# Side-chain changes in a minibinder against an LpdD-like protein

The starting design was a 91-residue minibinder that lay against its target through one strand and one helix. The target was an LpdD-like chaperone-like domain-containing protein from Methanosarcinaceae, possibly a single domain of it.

Target sequence: MIQITRKVGRAELILDAKKLGNDYLLTLMGGKEHAGAVAVGVFDEKSQRASSSVISLPGHREEQIALQGARHVSKATRQTTVFIVGIHLDDITPEEIRDTISVSDEMVKSFITFYERSNNTVGEKK

Starting binder sequence: MLRLEVESKGKNSPPVELTVIAEPDLPAKDVFESTLDVYMDIYRKKLPGASEEEVRRARRRIKKKFDRGFREYERQAARGADPPEVLIKID

The two are predicted to dock like this:
């Protein structure tokens, strides 16, 4: 298990990663804790490709973060990933939205960096 | 368990506040090295105009602070701290 915290202006983003057997459960929360989007990433050994799907509440922007993150983690780990994203800031500005998305992507990549160093796995193929 | 905090206030490095909490199954040396890599990725992103030589010099300077932090971790672990908590301040 690993937890990574980043401060983004007035927000604190917390990425928590746990193992579920061989699979992964990640949560990314900021501001008021909630379940805005839930994505599942899967890896197909035959095609060597990862794919993802998401269930999100109407009007939430977390779905793209969850989709991309779950896919990236499953690609890197070759395992199933469940990724729950909930980011809520009252009166959020367009700049805060962009910064939050950018830092969220960085935090997922940071987890992959930790995973790769621990497991000596070749990096994600592009 | 290890709690590693990295703090940069934007004086000579971009402002960053990063905390990593790692379970004991992750060797502490790997946690420090991975956190340095993560910090340097953030450094590059926040200073995209920095040359490769500037980034290498910054990494060497910052690595010295991480190495000092790891020695502090070792001292805390030897004293039986649970969990060890290390703060790395980057200027």
């Amino acid at each position: 298990m690993i937890q990574i915290t980043r401060k983004v202006g007035r927000a604190e983003l917390i990425l928590d990663a746990k193992k579920l057997g061989n699979d992964y459960l990640l949560t990314l929360m900021g501001g008021k804790e909630h379940a805005g989007a839930v994505a599942v990433g899967v890896f197909d050994e035959k095609s060597q490709r990862a794919s993802s799907s998401v269930i999100s509440l109407p009007g939430h922007r977390e779905e793209q973060i969850a989709l991309q993150g779950a896919r990236h983690v499953s690609k890197a780990t070759r395992q199933t990933t469940v990724f729950i994203v909930g980011i809520h800031l009252d009166d959020i500005t367009p700049e805060e939205i962009r910064d939050t998305i950018s830092v969220s992507d960085e935090m997922v990549k940071s987890f992959i960096t930790f995973y790769e160093r621990s497991n000596n796995t070749v990096g994600e193929k592009k | 368990m290890l709690r590693l905090e990295v703090e940069s206030k934007g004086k000579n490095s971009p402002p960053v506040e990063l905390t990593v909490i790692a379970e004991p199954d992750l060797p502490a040396k790997d946690v420090f090295e991975s956190t340095l890599d993560v910090y340097m990725d953030i450094y590059r992103k926040k200073l995209p105009g920095a040359s490769e030589e500037e980034v290498r010099r910054a990494r060497r300077r910052i690595k010295k602070k991480f190495d000092r932090g790891f020695r502090e971790y070792e001292r805390q672990a030897a004293r039986g701290a649970d969990p060890p908590e290390v703060l790395i301040k980057i200027d």

All structures and binding outcomes described here were computed, not measured.

Binder strand 2 and the following loop ran along the target's N-terminal segment, with binder E17, T19, I21 and E23 forming backbone hydrogen bonds to target K7, T5, Q3 and M1, respectively. Binder helix 1 rested on a target helix, placing S34 and V38 against target F114. On either side, binder E33 and D37 formed salt bridges with target R117, and binder K45 with target E106.

## 1. Candidate V38->L

With V38->L in binder helix 1, predicted affinity fell sharply. Valine had packed against target S110, T113 and F114, whereas the leucine candidate could not be placed reliably on the target. Leucine is also hydrophobic but reaches farther, which suggested that space here was limited.

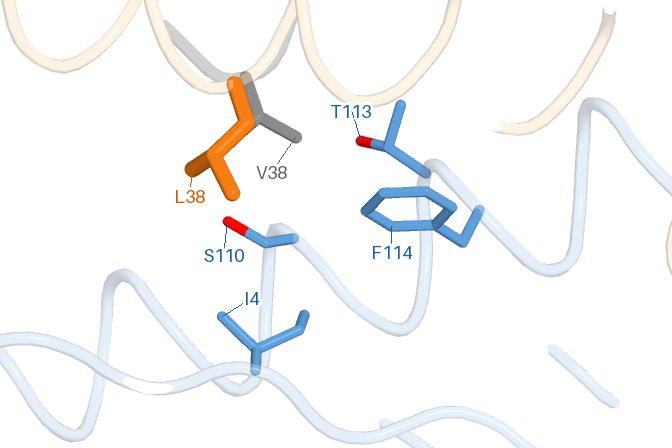
V38->L near target I4, S110, T113 and F114, with the old side chain gray, the new one orange and target residues blue. The close-ups each come from a single predicted structure, whose polar contacts are dashed; the text counts only contacts that most of the models share.

## 2. Candidate I42->E

The helix 1 change I42->E ranked lower than the starting design. Isoleucine had rested against target R6. Glutamate formed a salt bridge with that arginine but also lay close to target E106. Repulsion between the acids may have outweighed both this bridge and another gained between binder E17 and target K7.

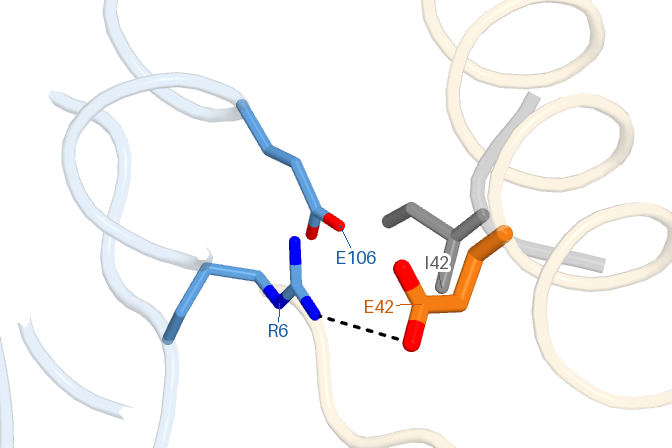
I42->E with target R6 and E106.

## 3. Candidate A22->R

A22->R, in binder strand 2, was predicted to be strongly deleterious. Alanine had only grazed target M1, and no dependable binding arrangement emerged with arginine. A long, charged side chain may have been hard to accommodate beside the paired strands.

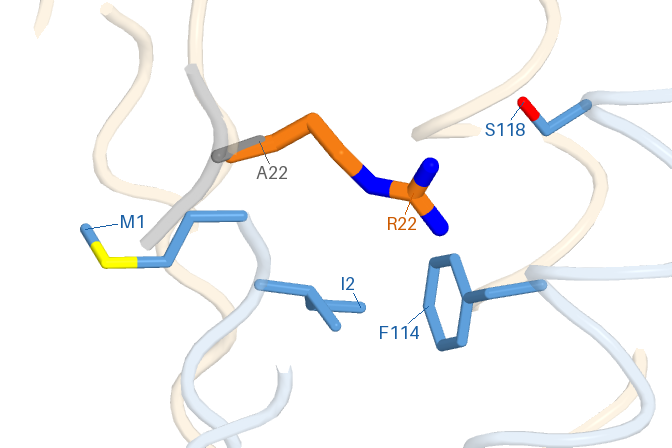
A22->R with target M1, I2, F114 and S118.

## 4. Candidate V38->Q

V38->Q ranked far below the starting design. Glutamine hydrogen-bonded to target S110 but gave up valine's packing on T113 and F114. Binder V20 also left target F114, while binder L26 and V31 came into contact with it. Together with the leucine result, this pointed to a site suited to a compact, nonpolar side chain.

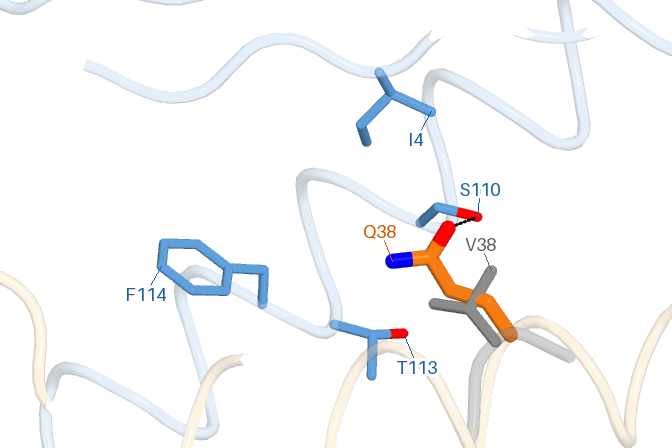
V38->Q with target I4, S110, T113 and F114.

## 5. Candidate V31->I

In helix 1, V31->I was predicted to be neutral and was not kept. Isoleucine packed against target F114, which valine had only brushed. The extra carbon was apparently tolerated, but closer contact brought no clear advantage.

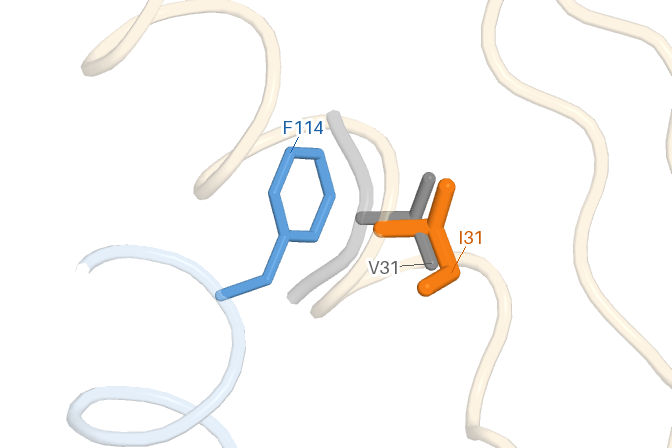
V31->I beside target F114.

## 6. Candidate E17->R

Predicted affinity was essentially unchanged by E17->R in strand 2, and glutamate was retained. Both residues lay against target K7, although the backbone hydrogen bond was absent with arginine. Tolerance of a charge reversal beside a lysine suggested that charge mattered little here.

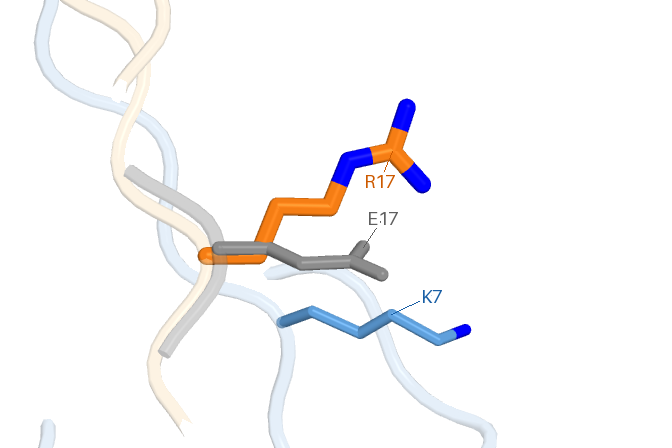
E17->R beside target K7.

## 7. Candidate L18->F

L18->F ranked about level with the starting design, which remained the running best. At this strand 2 position, phenylalanine packed against target R6 as leucine had. The ring found no new partner, and either nonpolar group seemed adequate.

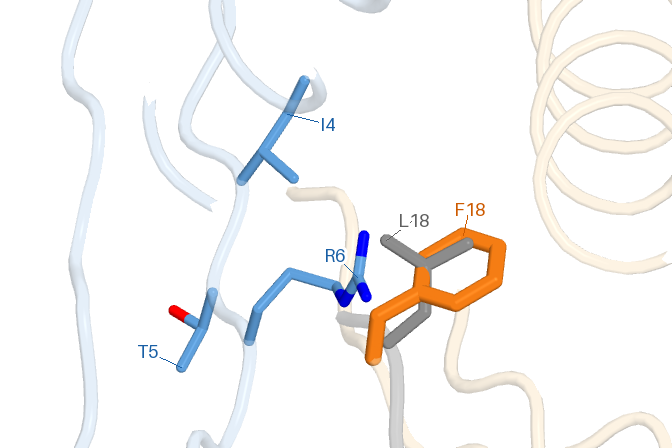
L18->F with target I4, T5 and R6.

## 8. Candidate D30->M

Predicted affinity rose with D30->M in helix 1, and this candidate became the running best. Aspartate had scarcely reached target R117, despite their opposite charges, whereas methionine packed against it. Arginine has a nonpolar stem beneath its charged tip, and a flexible hydrophobic side chain probably made better use of that surface.

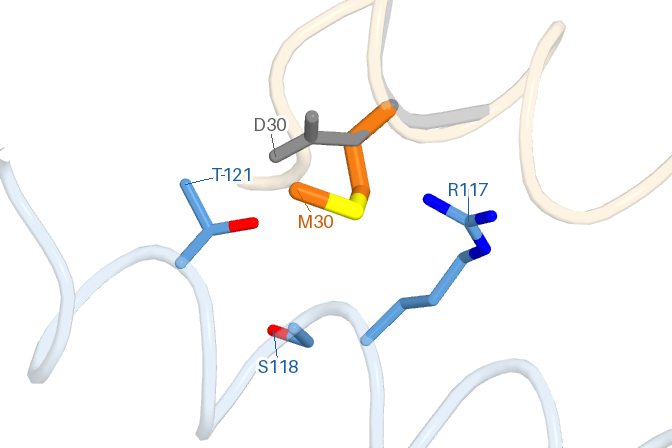
D30->M with target R117, S118 and T121.

## 9. Candidate T35->I

T35->I, also in helix 1, ranked lower than the new running best. Neither residue made more than slight contact with target F114, so the effect was probably indirect. Binder V20 and V38 lost their packing on target F114, and binder M30 left target R117. New contacts, including a hydrogen bond from binder D41 to target T113, apparently did not compensate.

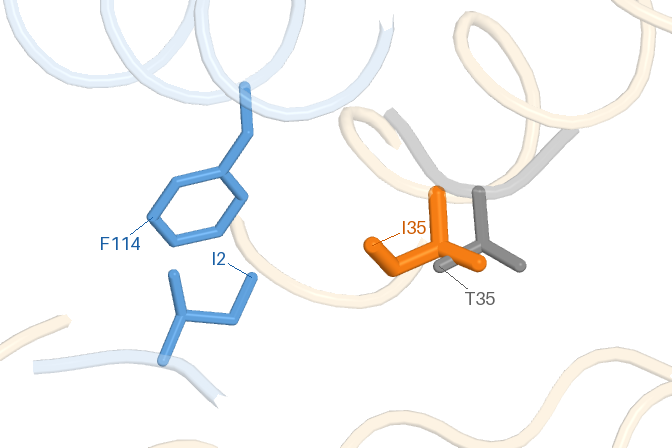
T35->I with target I2 and F114.

## 10. Candidate V31->S

V31->S produced a large fall in predicted affinity. Serine, like valine, hardly met target F114, but binder M30 lost its contact with target R117 and binder V38 with target F114. Similar shifts had accompanied T35->I, so they did not explain the larger penalty. Since isoleucine was tolerated here, a hydrophobic residue may have helped to seat helix 1.

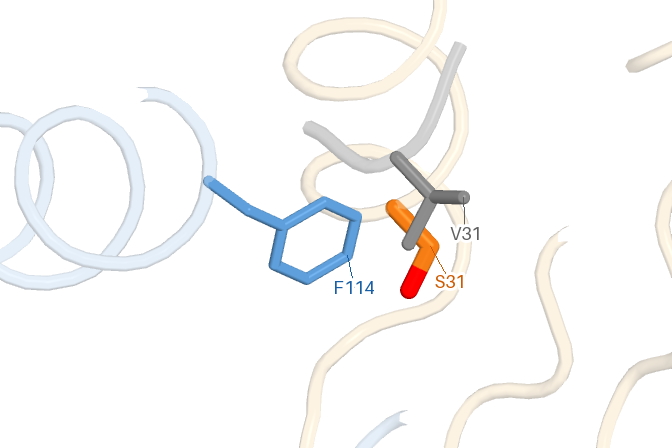
V31->S beside target F114.

## 11. Candidate S34->G

The candidate carrying S34->G ranked far lower than the running best. Serine had sat against target F114, and without it the binder had no reliable placement. Glycine removes the side chain and tends to destabilize helices, and either effect could have contributed.

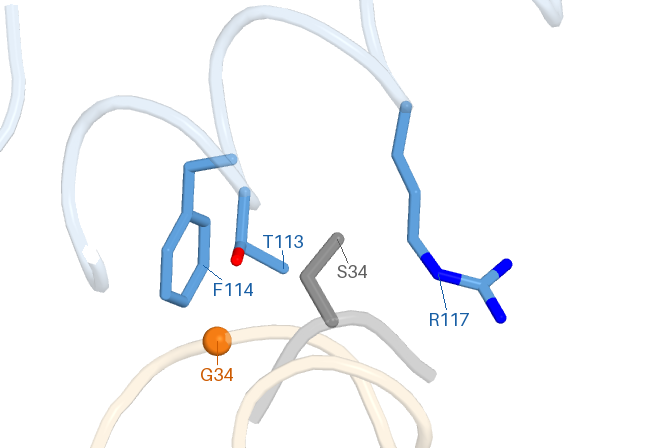
S34->G laid onto the earlier design's pose, with target T113, F114 and R117.

## 12. Candidate S34->W

S34->W was predicted to be beneficial and joined D30->M in the running best. Where serine had packed only against target F114, tryptophan reached I2 and I4 on the target strand and S110, T113, F114 and R117 on the target helix. It also hydrogen-bonded to target T113 and the backbone of S110.

Packing around target F114 was redistributed, with binder L26 and M30 replacing V20 and V38. The indole's broad nonpolar face and hydrogen-bond donor probably suited this partly hydrophobic, partly polar site between strand and helix.

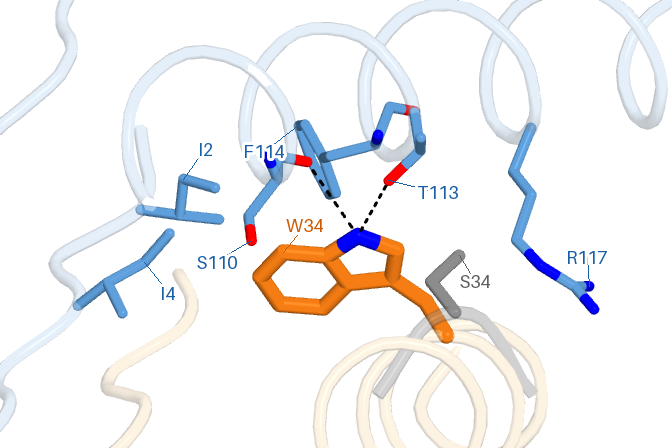
S34->W with target I2, I4, S110, T113, F114 and R117.

## 13. Candidate I21->T/E23->G/L26->V/E33->D

The combination I21->T/E23->G/L26->V/E33->D ranked higher, and all four changes were carried forward. Binder T21 in strand 2 and G23 in the loop kept the backbone pairing with target Q3 and M1 but lost the packing on them. Binder V26, also in the loop, stayed against target F114, while the shorter D33 in helix 1 lost the salt bridge to target R117.

Elsewhere, binder D25 took over from E23 a hydrogen bond to the target M1 backbone, and binder M30 extended its packing to target S118. These mixed contacts did not clearly explain the gain, and no single change could be credited.

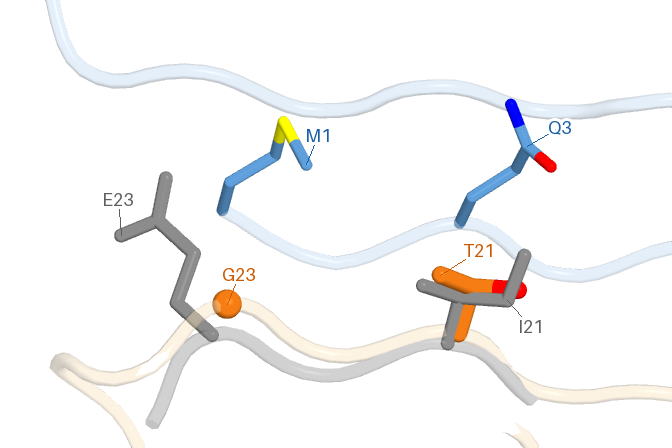
I21->T/E23->G with target M1 and Q3.

## 14. Candidate D25->E/M30->D/W34->S/A78->E

Predicted affinity fell with D25->E/M30->D/W34->S/A78->E, and the set was discarded. Binder E25 preserved the loop's hydrogen bond to target M1, and position 78 in helix 2 had no lasting target contact with either residue. Binder D30 lost methionine's packing on target F114, R117 and S118, while S34 retained only F114 among tryptophan's partners. These two reversions were the likeliest cause, given their earlier individual results.

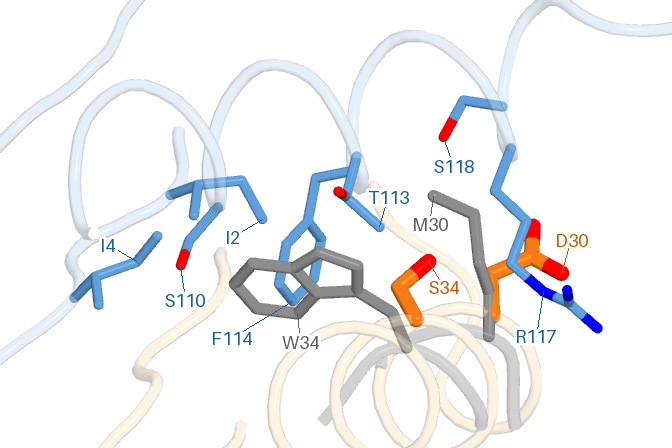
M30->D/W34->S with target I2, I4, S110, T113, F114, R117 and S118.

## 15. Candidate M30->E

On its own, M30->E was predicted to be deleterious. Methionine had covered target F114, R117 and S118, but glutamate merely skimmed S118 and formed no salt bridge with R117. Binder W34 also lost its hydrogen bond to target T113. As with aspartate, an acid appeared to be a poor substitute for nonpolar packing.

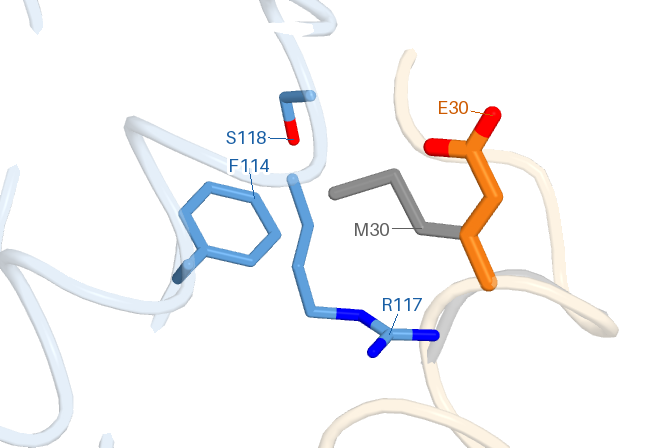
M30->E with target F114, R117 and S118.

## 16. Candidate M30->F

M30->F ranked about the same as the running best, so methionine stayed. Phenylalanine covered the same target residues, F114, R117 and S118, although binder W34 no longer packed against target T113. Hydrophobic character therefore seemed more important at position 30 than exact shape.

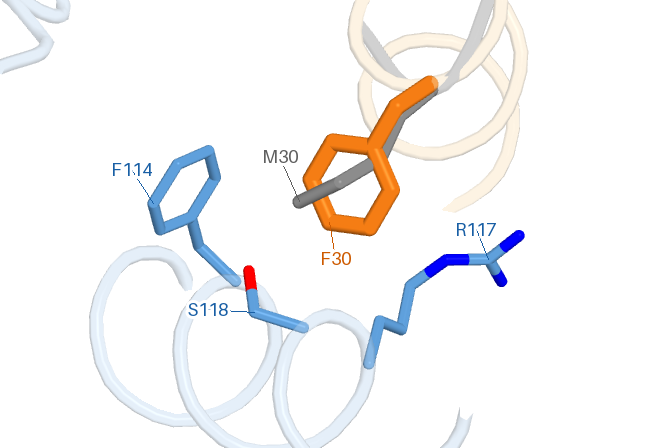
M30->F with target F114, R117 and S118.

## The final design

Candidate 13 was the best overall and ranked far higher than the starting design. It carried I21->T/E23->G/L26->V/D30->M/E33->D/S34->W. Its interface was predicted with confidence, although binder R59 in helix 2 lay near the like-charged target R117.

Final binder sequence: MLRLEVESKGKNSPPVELTVTAGPDVPAKMVFDWTLDVYMDIYRKKLPGASEEEVRRARRRIKKKFDRGFREYERQAARGADPPEVLIKID

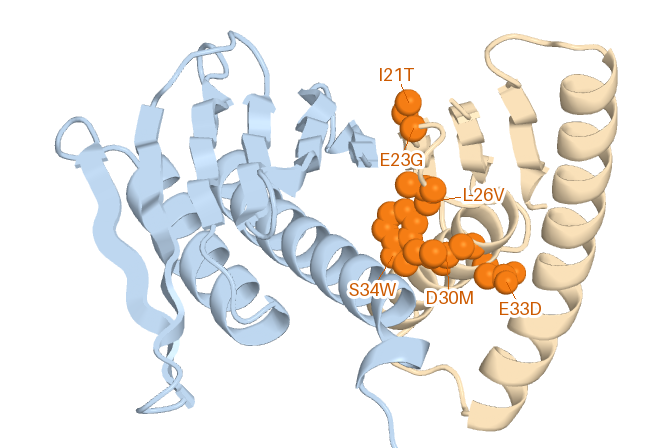
The final complex, with the target pale blue, the binder pale orange and side chains that differ from the start as orange spheres.

## What this target wants from a binder

The predictions favored backbone pairing of binder positions 19, 21 and 23 with target T5, Q3 and M1, combined with a helix covering the surface around target F114. On that helix, they favored tryptophan at 34 to span the target's strand and helix, methionine or phenylalanine at 30, compact valine at 38, and valine or isoleucine at 31. Salt bridges from binder D37 to target R117 and binder K45 to target E106 flanked this patch, though neither binder residue was varied. Binder positions 17 and 18 tolerated the alternatives tried.

The predictions disfavored acids at binder positions 30 and 42, even with a target arginine nearby, and longer side chains at 38. They also weighed against arginine at 22, serine at 31, glycine at 34 and isoleucine at 35.